# Reading the interface of a minibinder for a Devosia protein

Picture a surface with a hydrophobic stretch of beta sheet in the middle, a helix rich in acidic residues on one side, and aromatic residues near the C-terminus on the other. It belongs to a plasmid stabilization protein from an unclassified Devosia, and our sequence may cover just one domain.

The target: MKVILTEPAEADLEDIADFIAQDNAARAESFVAEIIERCLSLGEAPERHVVYARVLHQDIRRCPYGAYLIFYAVEGDNVEITRVIHGARDYARIFFPEED

The starting binder, a 92-residue helical miniprotein: MPAPPLSRREWRRLQREIVRVIREVERARGPGAERRNREIIARHLRDIGIEDEAERRRRVDEVMRAWHEGDLLKLLLALSVIARRQLRRRAA

In silico complex, binder last:
């Protein structure tokens, strides 16, 4: 199947790259390429990962890559990458950013 | 007619609103919070352009199911999928 990075997923990858690049720009580029390669692999046997959530009659599946979680769904003839989230770090920062 | 592409800028503005909605509905989880949180979610869905009341109620129910599970990632996914679909519909 064709794999599509949705706009939210692309924004997530930018944020991941920016975070890593603070310390290592070359590693940021290579790591994002690794995640993209893992995303593209989901076009083969996309139903091998378990369903994590169901939204709008879509089964959202979860594929781990290191400390990151790739969320995706089969939409028509495509695999759509929904979001890419750091499983421990981004949980608090994304939902509860800095507050006074 | 082809749908125009979603811009990164539009998505990032919407993502900030989604985070704000999540923060609001997570402030209270005891008895009595459900009606308030349904209203918060319904207002957000209207603001992003879901004007049909029956559709809006169905989407609120979906988001509230994720909220009841207490899993912030499921809540984020539900709001993200609904928002992206609505933006693509409005852009079409």
């Amino acid at each position: 199947m064709k794999v599509i990075l949705t706009e939210p997923a692309e924004a997530d990858l930018e944020d991941i790259a920016d975070f890593i690049a603070q310390d290592n720009a070359a590693r940021a580029e290579s790591f994002v390429a690794e995640i993209i390669e893992r995303c593209l692999s989901l076009g083969e046997a996309p139903e091998r990962h378990v369903v994590y959530a169901r939204v709008l009659h879509q089964d959202i599946r979860r594929c781990p890559y290191g400390a990151y979680l790739i969320f995706y769904a089969v939409e028509g003839d495509n695999v759509e990458i929904t979001r890419v989230i750091h499983g421990a770090r981004d949980y608090a920062r994304i939902f509860f950013p800095e507050e006074d | 007619m082809p749908a125009p592409p979603l811009s990164r800028r539009e998505w990032r503005r919407l993502q900030r609103e989604i985070v704000r909605v999540i923060r609001e509905v997570e402030r209270a989880r005891g008895p009595g919070a459900e009606r308030r949180n349904r209203e918060i979610i319904a207002r957000h869905l209207r603001d992003i352009g879901i004007e049909d009341e029956a559709e809006r109620r169905r989407r609120v129910d979906e988001v509230m199911r994720a909220w009841h599970e207490g899993d912030l990632l499921k809540l984020l996914l539900a709001l993200s999928v609904i928002a992206r679909r609505q933006l693509r519909r409005r852009a079409a």

The binder's fourth helix lies across the sheet, touching the target's Tyr52, Val55, Leu56, Phe71 and Arg83. Its first helix runs from the target's acidic Glu10, Glu14 and Asp15 to Phe95. Every structure and every effect on binding here comes from computer prediction, with nothing measured. Each candidate carries mutations in the binder and is compared with the parent, the best design so far.

## The sheet and its neighboring helix

We begin with p.Arg23Met, p.Leu77Phe and p.Ala78Asn, and predicted binding is much weaker. In the parent, Arg23 lies against the target's Phe95, Leu77 against its Tyr52, Phe71 and Arg83, and Ala78 against its Val55. The candidate has no reliable placement, so we can only suspect that larger side chains crowd the sheet.

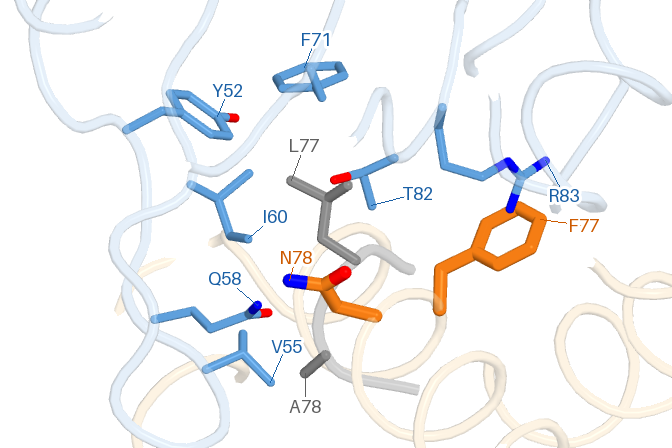
Here p.Leu77Phe and p.Ala78Asn are overlaid on the parent's pose near target Tyr52, Val55 and Phe71, with old side chains gray, new ones orange and target residues blue. Throughout, dashed lines are the polar contacts of just the one model drawn; a bond that most other predictions lack is treated as absent in the text.

With p.Gln15Asp and p.Arg84Ile, predicted binding is essentially unchanged. The binder's new Asp15 trades a hydrogen bond to target Arg83 for salt bridges with Arg83 and Arg93. Its Ile84 still touches target Pro8 but cannot pair with Glu7 and Glu80 as arginine does. Gains and losses may cancel.

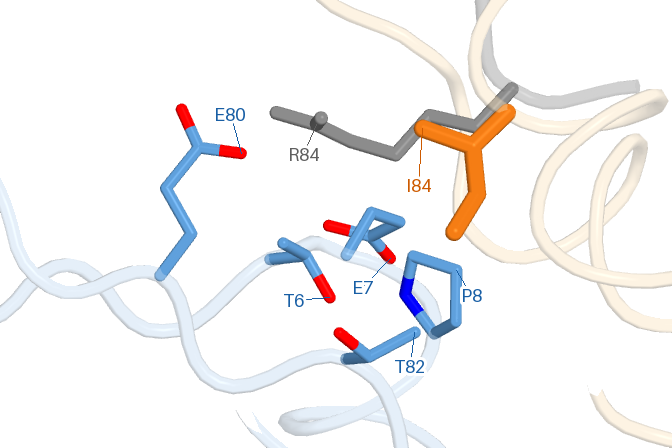
The site of p.Arg84Ile, beside target Glu7, Pro8 and Glu80.

Next come p.Gln15Asn, p.Leu73Phe and p.Arg84Tyr, which make predicted binding stronger. Binder Asn15 preserves the hydrogen bond to target Arg83. Phe73 gives up the target's Tyr91 but adds Leu69, Phe71 and Gly87, while Tyr84 lies over target Thr6, Glu7 and Pro8. Binder Arg8 also gains a salt bridge to Glu7. Broader packing may help, though no single mutation can take the credit. This becomes the parent.

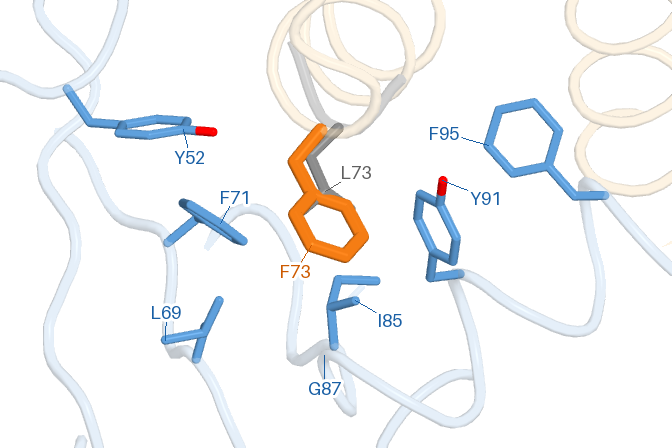
A view of p.Leu73Phe among target Tyr52, Leu69, Phe71 and Ile85.

Combine p.Asn15Met with p.Tyr84Arg and predicted binding becomes far weaker, with no trustworthy pose. Methionine cannot reproduce asparagine's hydrogen bond to target Arg83, and the ring over target Pro8 is gone. Since the starting binder docks with Arg84, methionine is the likelier culprit.

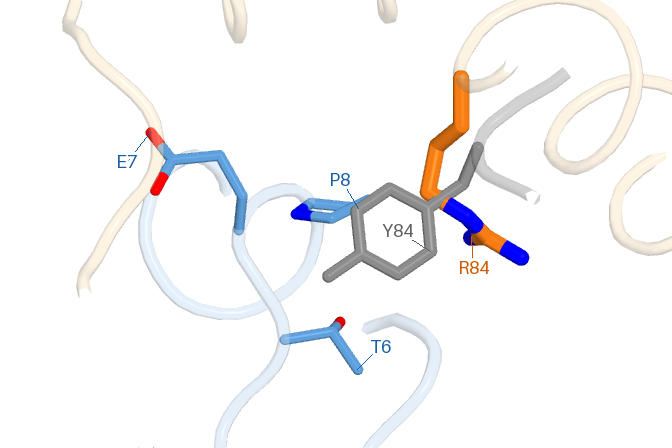
Target Thr6, Glu7 and Pro8, with p.Tyr84Arg overlaid on the parent's pose.

The trio p.Glu26Ala, p.Arg59Asn and p.Tyr84Met leaves predicted binding about level, so the parent stays. Binder position 26 leaves target Phe95, position 59 nearly lets go of Leu56, and Met84 retains only Pro8. Other first-helix residues settle against Phe95, perhaps compensating. Tyrosine at 84 seems replaceable.

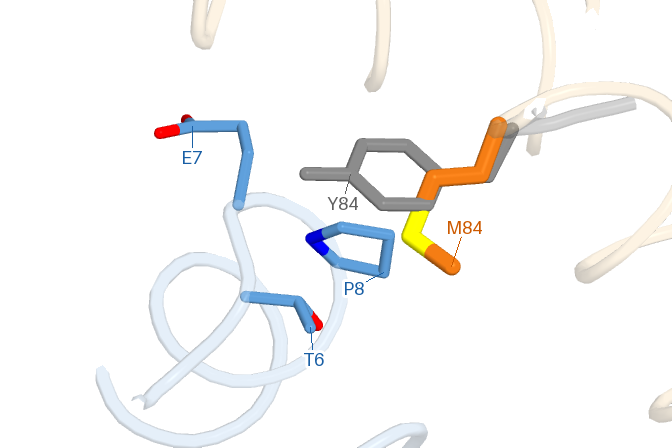
The mutation p.Tyr84Met next to target Thr6, Glu7 and Pro8.

## Around the target's Val55 and Leu56

Predicted binding is much weaker with p.Ser80Gln and p.Val81Phe. Binder Gln80 still hydrogen-bonds to target Arg83, and Phe81 extends beyond Val55 and Leu56 to the target's Gln58, Ile60 and Thr82. Yet binder Arg8 loses target Glu7. The added bulk may disturb how the binder sits.

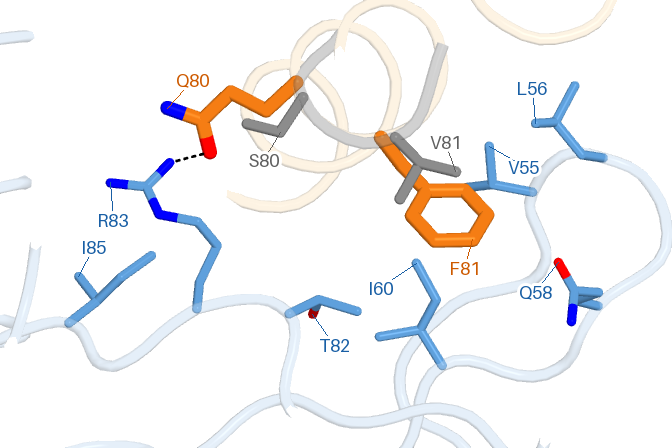
Both p.Ser80Gln and p.Val81Phe, with target Val55, Leu56 and Arg83.

Now take p.Glu62Lys, p.Val81Ala and p.Ile82Val: predicted binding is again far weaker. All these binder positions touch target Leu56 in the parent, and Glu62 also hydrogen-bonds to its backbone. No dependable pose emerges, plausibly because reversing a charge and trimming hydrophobic side chains dismantles that grip.

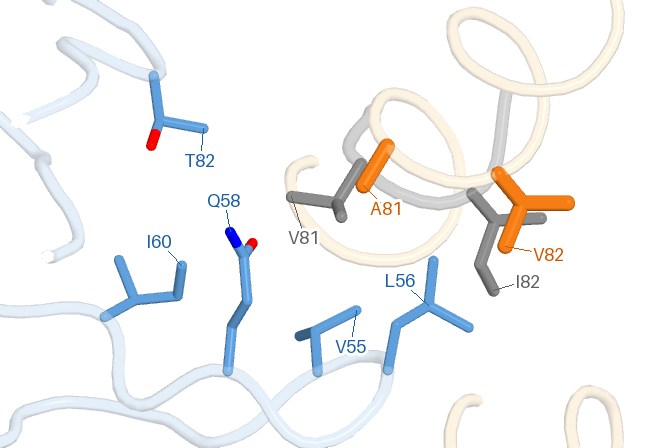
An overlay of p.Val81Ala and p.Ile82Val on the parent's pose, near target Val55 and Leu56.

## The acidic helix and the Tyr52 region

For p.Leu6Lys, p.Arg8Lys and p.Ser80Glu, the result is markedly weaker predicted binding. Binder position 6 has little contact either way. Lys8 keeps the salt bridges to target Glu10 and Glu14 but loses Glu7 and Ala11, perhaps for lack of arginine's broad, branched tip. Binder Glu80 pairs with target Arg83, while Asn15 loses its bond there. A new salt bridge can come at a neighbor's expense.

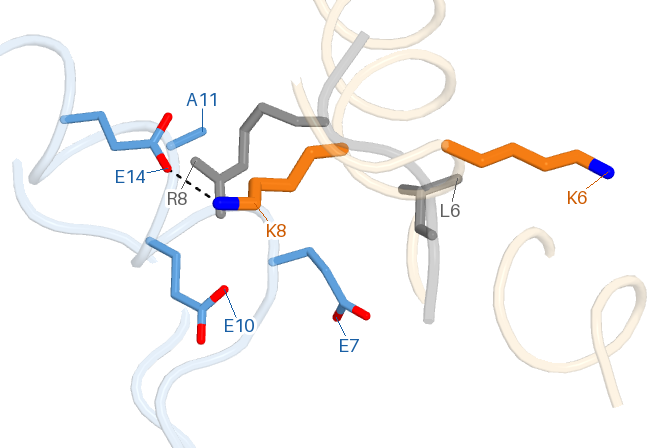
The mutations p.Arg8Lys and p.Leu6Lys, with target Glu7, Glu10, Ala11 and Glu14.

Introducing p.Glu26Tyr and p.Asp71Ile gives much weaker predicted binding. Binder Tyr26 fails to keep the contact with target Phe95, and Ile71 has no polar side chain to hydrogen-bond with target Tyr52. The binder shifts, and its Arg8 parts from Glu7. The bond to Tyr52 may help position it.

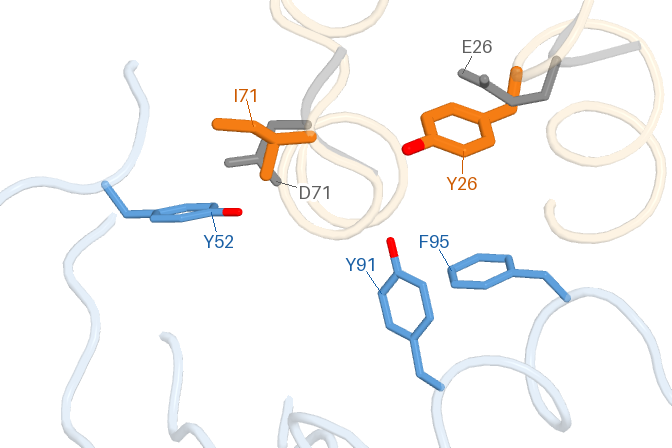
Target Tyr52, Tyr91 and Phe95, shown with p.Glu26Tyr and p.Asp71Ile.

With p.Phe73Tyr, p.Lys74Tyr and p.Ile82Val, predicted binding is substantially weaker. Binder Tyr73 keeps the ring's contacts, adds target Tyr91 and hydrogen-bonds to the Gly87 backbone. Tyr74 exchanges target Tyr52 for Val55, and Val82 still touches Leu56. Binder Arg8 loses Glu7 once more, but the local contacts hardly explain so large a drop.

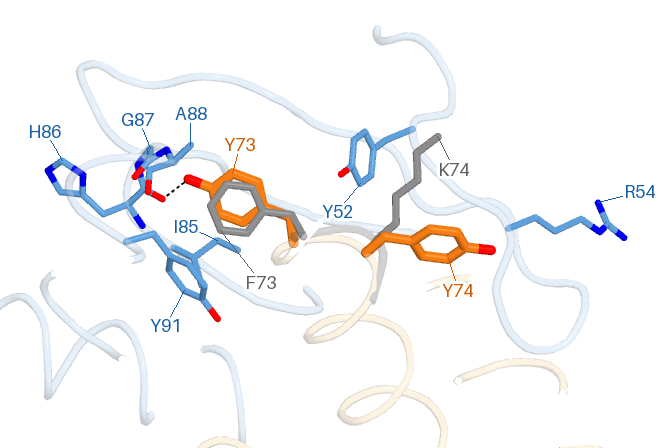
A close-up of p.Phe73Tyr and p.Lys74Tyr around target Tyr52, Gly87 and Tyr91.

The pair p.Trp11Ile and p.Leu77Val makes predicted binding weaker. Binder Ile11 touches target Glu7 and Pro8 but no longer Arg83. Val77 holds on to the target's Ile60 and Phe71 while losing Tyr52 and Arg83, and binder Arg8 releases Glu7. The smaller side chains probably leave Arg83 less well enclosed.

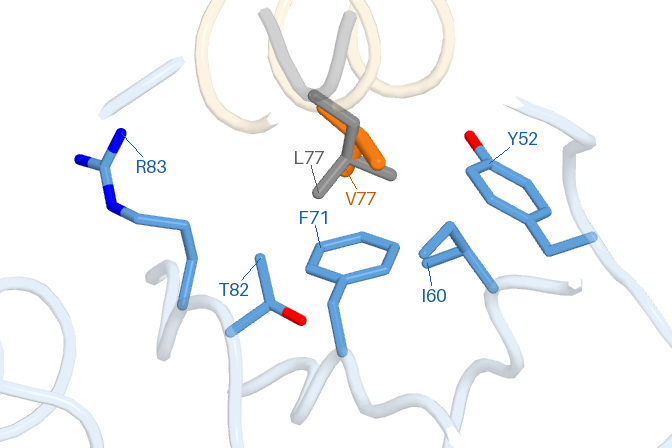
The site of p.Leu77Val, facing target Tyr52, Ile60, Phe71 and Arg83.

Predicted binding holds roughly steady with p.Leu72Trp and p.Lys74Tyr, and neither is kept. Binder Trp72 adds target Asp90 to the existing contacts with Tyr91, Ile94 and Phe95. Tyr74 moves its backbone hydrogen bond from target Tyr52 to Arg54. This edge appears to have room for rings, so Tyr74 is not necessarily harmful.

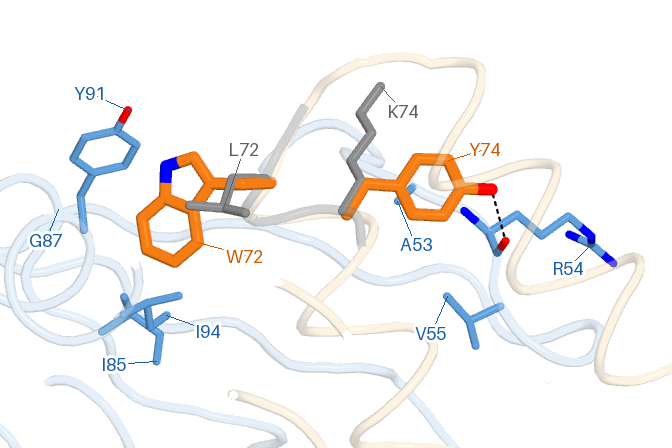
Here p.Leu72Trp and p.Lys74Tyr appear with target Arg54, Val55, Tyr91 and Ile94.

Then p.Pro2Ser and p.Asp71Glu yield stronger predicted binding. Binder position 2 makes no lasting contact before or after. Glu71 keeps the hydrogen bond to target Tyr52, while binder Lys74 leaves Ala53. The longer acid might reach Tyr52 more comfortably, but the contacts do not establish why the pair helps. Both mutations join the parent.

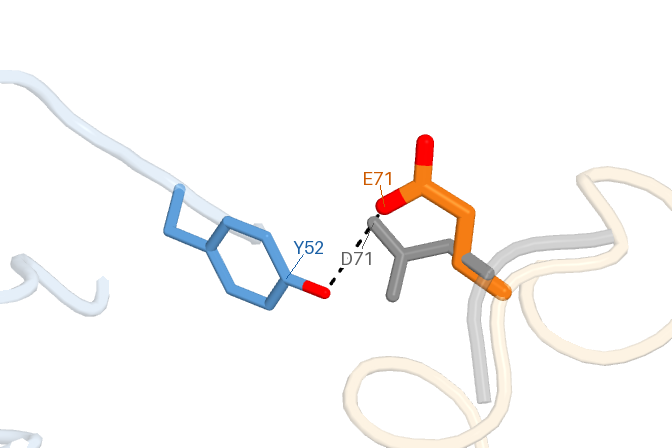
The mutation p.Asp71Glu beside target Tyr52.

## Hydrophobic contacts and the rim

Against this parent, p.Phe73Met and p.Ile82Thr show weaker predicted binding. Binder Met73 reaches target Phe71 but loses Leu69 and Gly87, and the smaller, polar Thr82 only grazes target Leu56. Binder Leu77 also loses Ile60 and Arg83. Looser packing along the helix is a reasonable explanation.

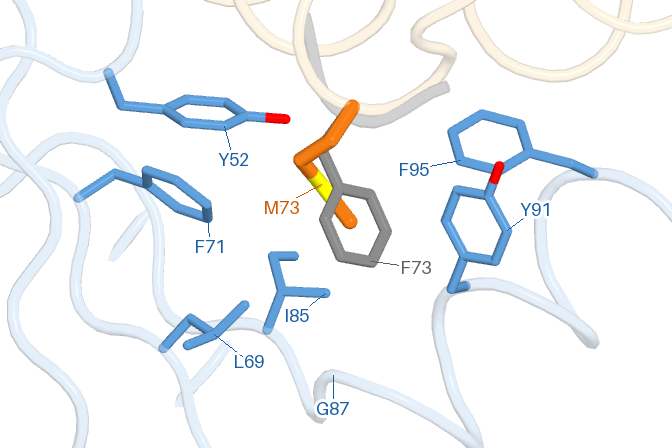
A view of p.Phe73Met with target Tyr52, Leu69, Phe71 and Ile85.

Predicted binding is also weaker with p.Arg8Ser and p.Arg23Phe. Short, neutral Ser8 can hydrogen-bond to target Glu14 but forfeits the salt bridges with Glu7, Glu10 and Glu14. Binder Phe23 finds target Pro97, which apparently does not make up for the missing charge.

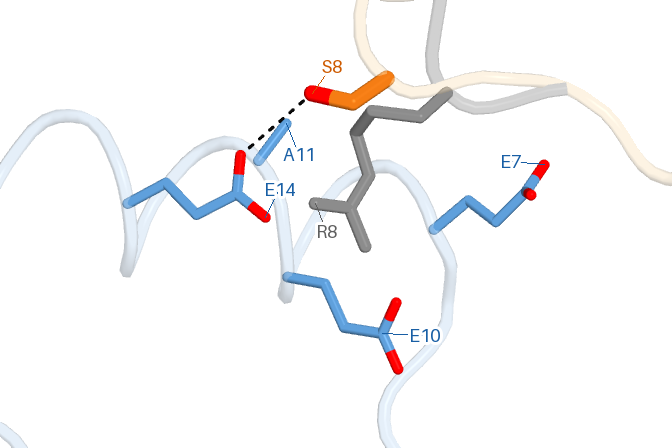
The site of p.Arg8Ser, opposite target Glu7, Glu10 and Glu14.

What about p.Phe73Asn with p.Leu77Met? Predicted binding stays about the same, and the parent remains. Binder Asn73 loses the target's Leu69, Ile85 and Gly87 but touches Phe71 and hydrogen-bonds to Tyr91. Met77 preserves leucine's contacts except target Tyr52. A polar bond may offset lost packing, so position 73 need not be aromatic.

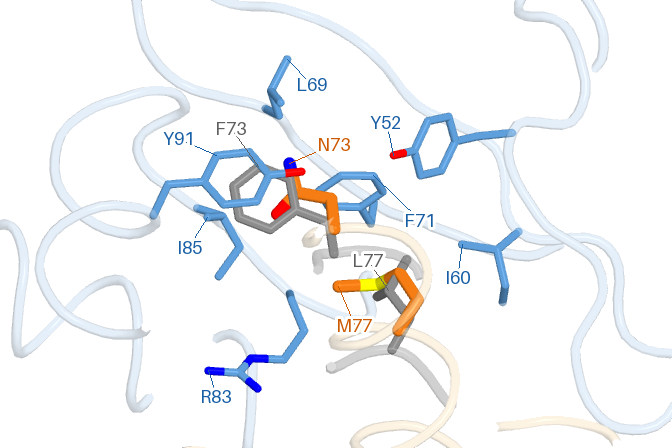
Both p.Phe73Asn and p.Leu77Met, among target Tyr52, Phe71, Arg83 and Tyr91.

Together, p.Ala3Arg, p.Ile22Val and p.Ile40Val give weaker predicted binding. None of these binder positions holds a steady target contact in the parent, and only Val22 gains one, with Ile94. Binder Leu77 loses target Ile60. The contacts explain little, although trimming isoleucines could loosen the binder's own fold.

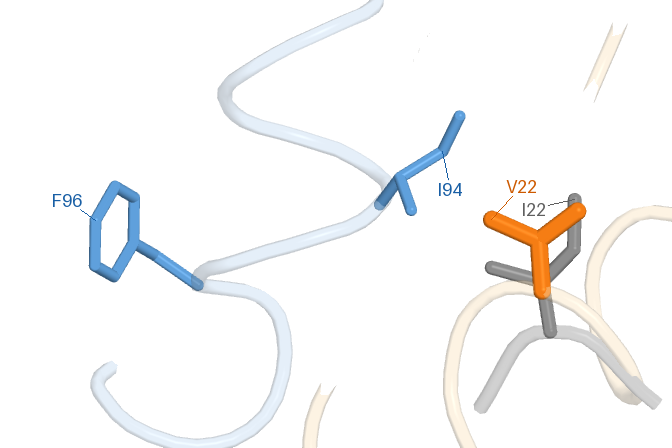
The mutation p.Ile22Val near target Ile94 and Phe96.

With p.Glu26Arg and p.Val81Phe, predicted binding comes out weaker. Binder Arg26 gains target Phe95, and Phe81 spreads from Val55 and Leu56 to Gln58 and Thr82. As in the earlier Phe81 candidate, binder Arg8 loses target Glu7, suggesting that a ring here has a cost elsewhere.

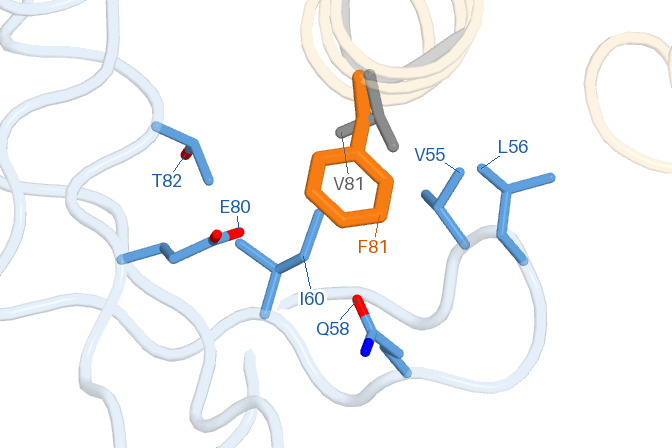
A close-up of p.Val81Phe with target Val55, Leu56, Gln58 and Thr82.

## The interface as a whole

The best design carries p.Pro2Ser, p.Gln15Asn, p.Asp71Glu, p.Leu73Phe and p.Arg84Tyr. Its predicted binding is stronger than the starting binder's, and its interface is modelled with confidence.

Its sequence: MSAPPLSRREWRRLNREIVRVIREVERARGPGAERRNREIIARHLRDIGIEDEAERRRRVDEVMRAWHEGELFKLLLALSVIAYRQLRRRAA

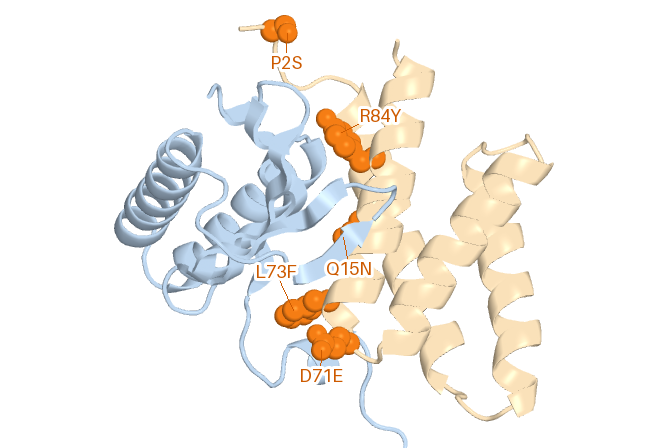
The whole complex, with the target pale blue, the binder pale orange and side chains that differ from the start as orange spheres.

So what does this target want? Because mutations always come in groups, the answers are inferences. On the acidic helix, the predictions favor arginine at binder position 8, spanning target Glu7, Glu10 and Glu14, with the untested Arg12 alongside. Around target Arg83, they favor the binder's broad Trp11, small Ser80 and a polar side chain at 15. Target Tyr52 suits an acidic hydrogen-bond partner at binder position 71.

On the sheet, the predictions favor leucine at binder position 77, with methionine tolerated, and medium-sized hydrophobic residues, Val81 and Ile82, against target Val55 and Leu56. Binder Glu62 secures the Leu56 backbone in the model. Phe73 and Tyr84 belong to the best combination, though both positions accept some alternatives, as do 72 and 74.

The predictions argue against rings at binder positions 77 and 81, smaller side chains at 82, replacing Arg8, and removing the polar groups at 15 and 71. They also give little reason to prize an extra contact that comes with the loss of an established one across the interface.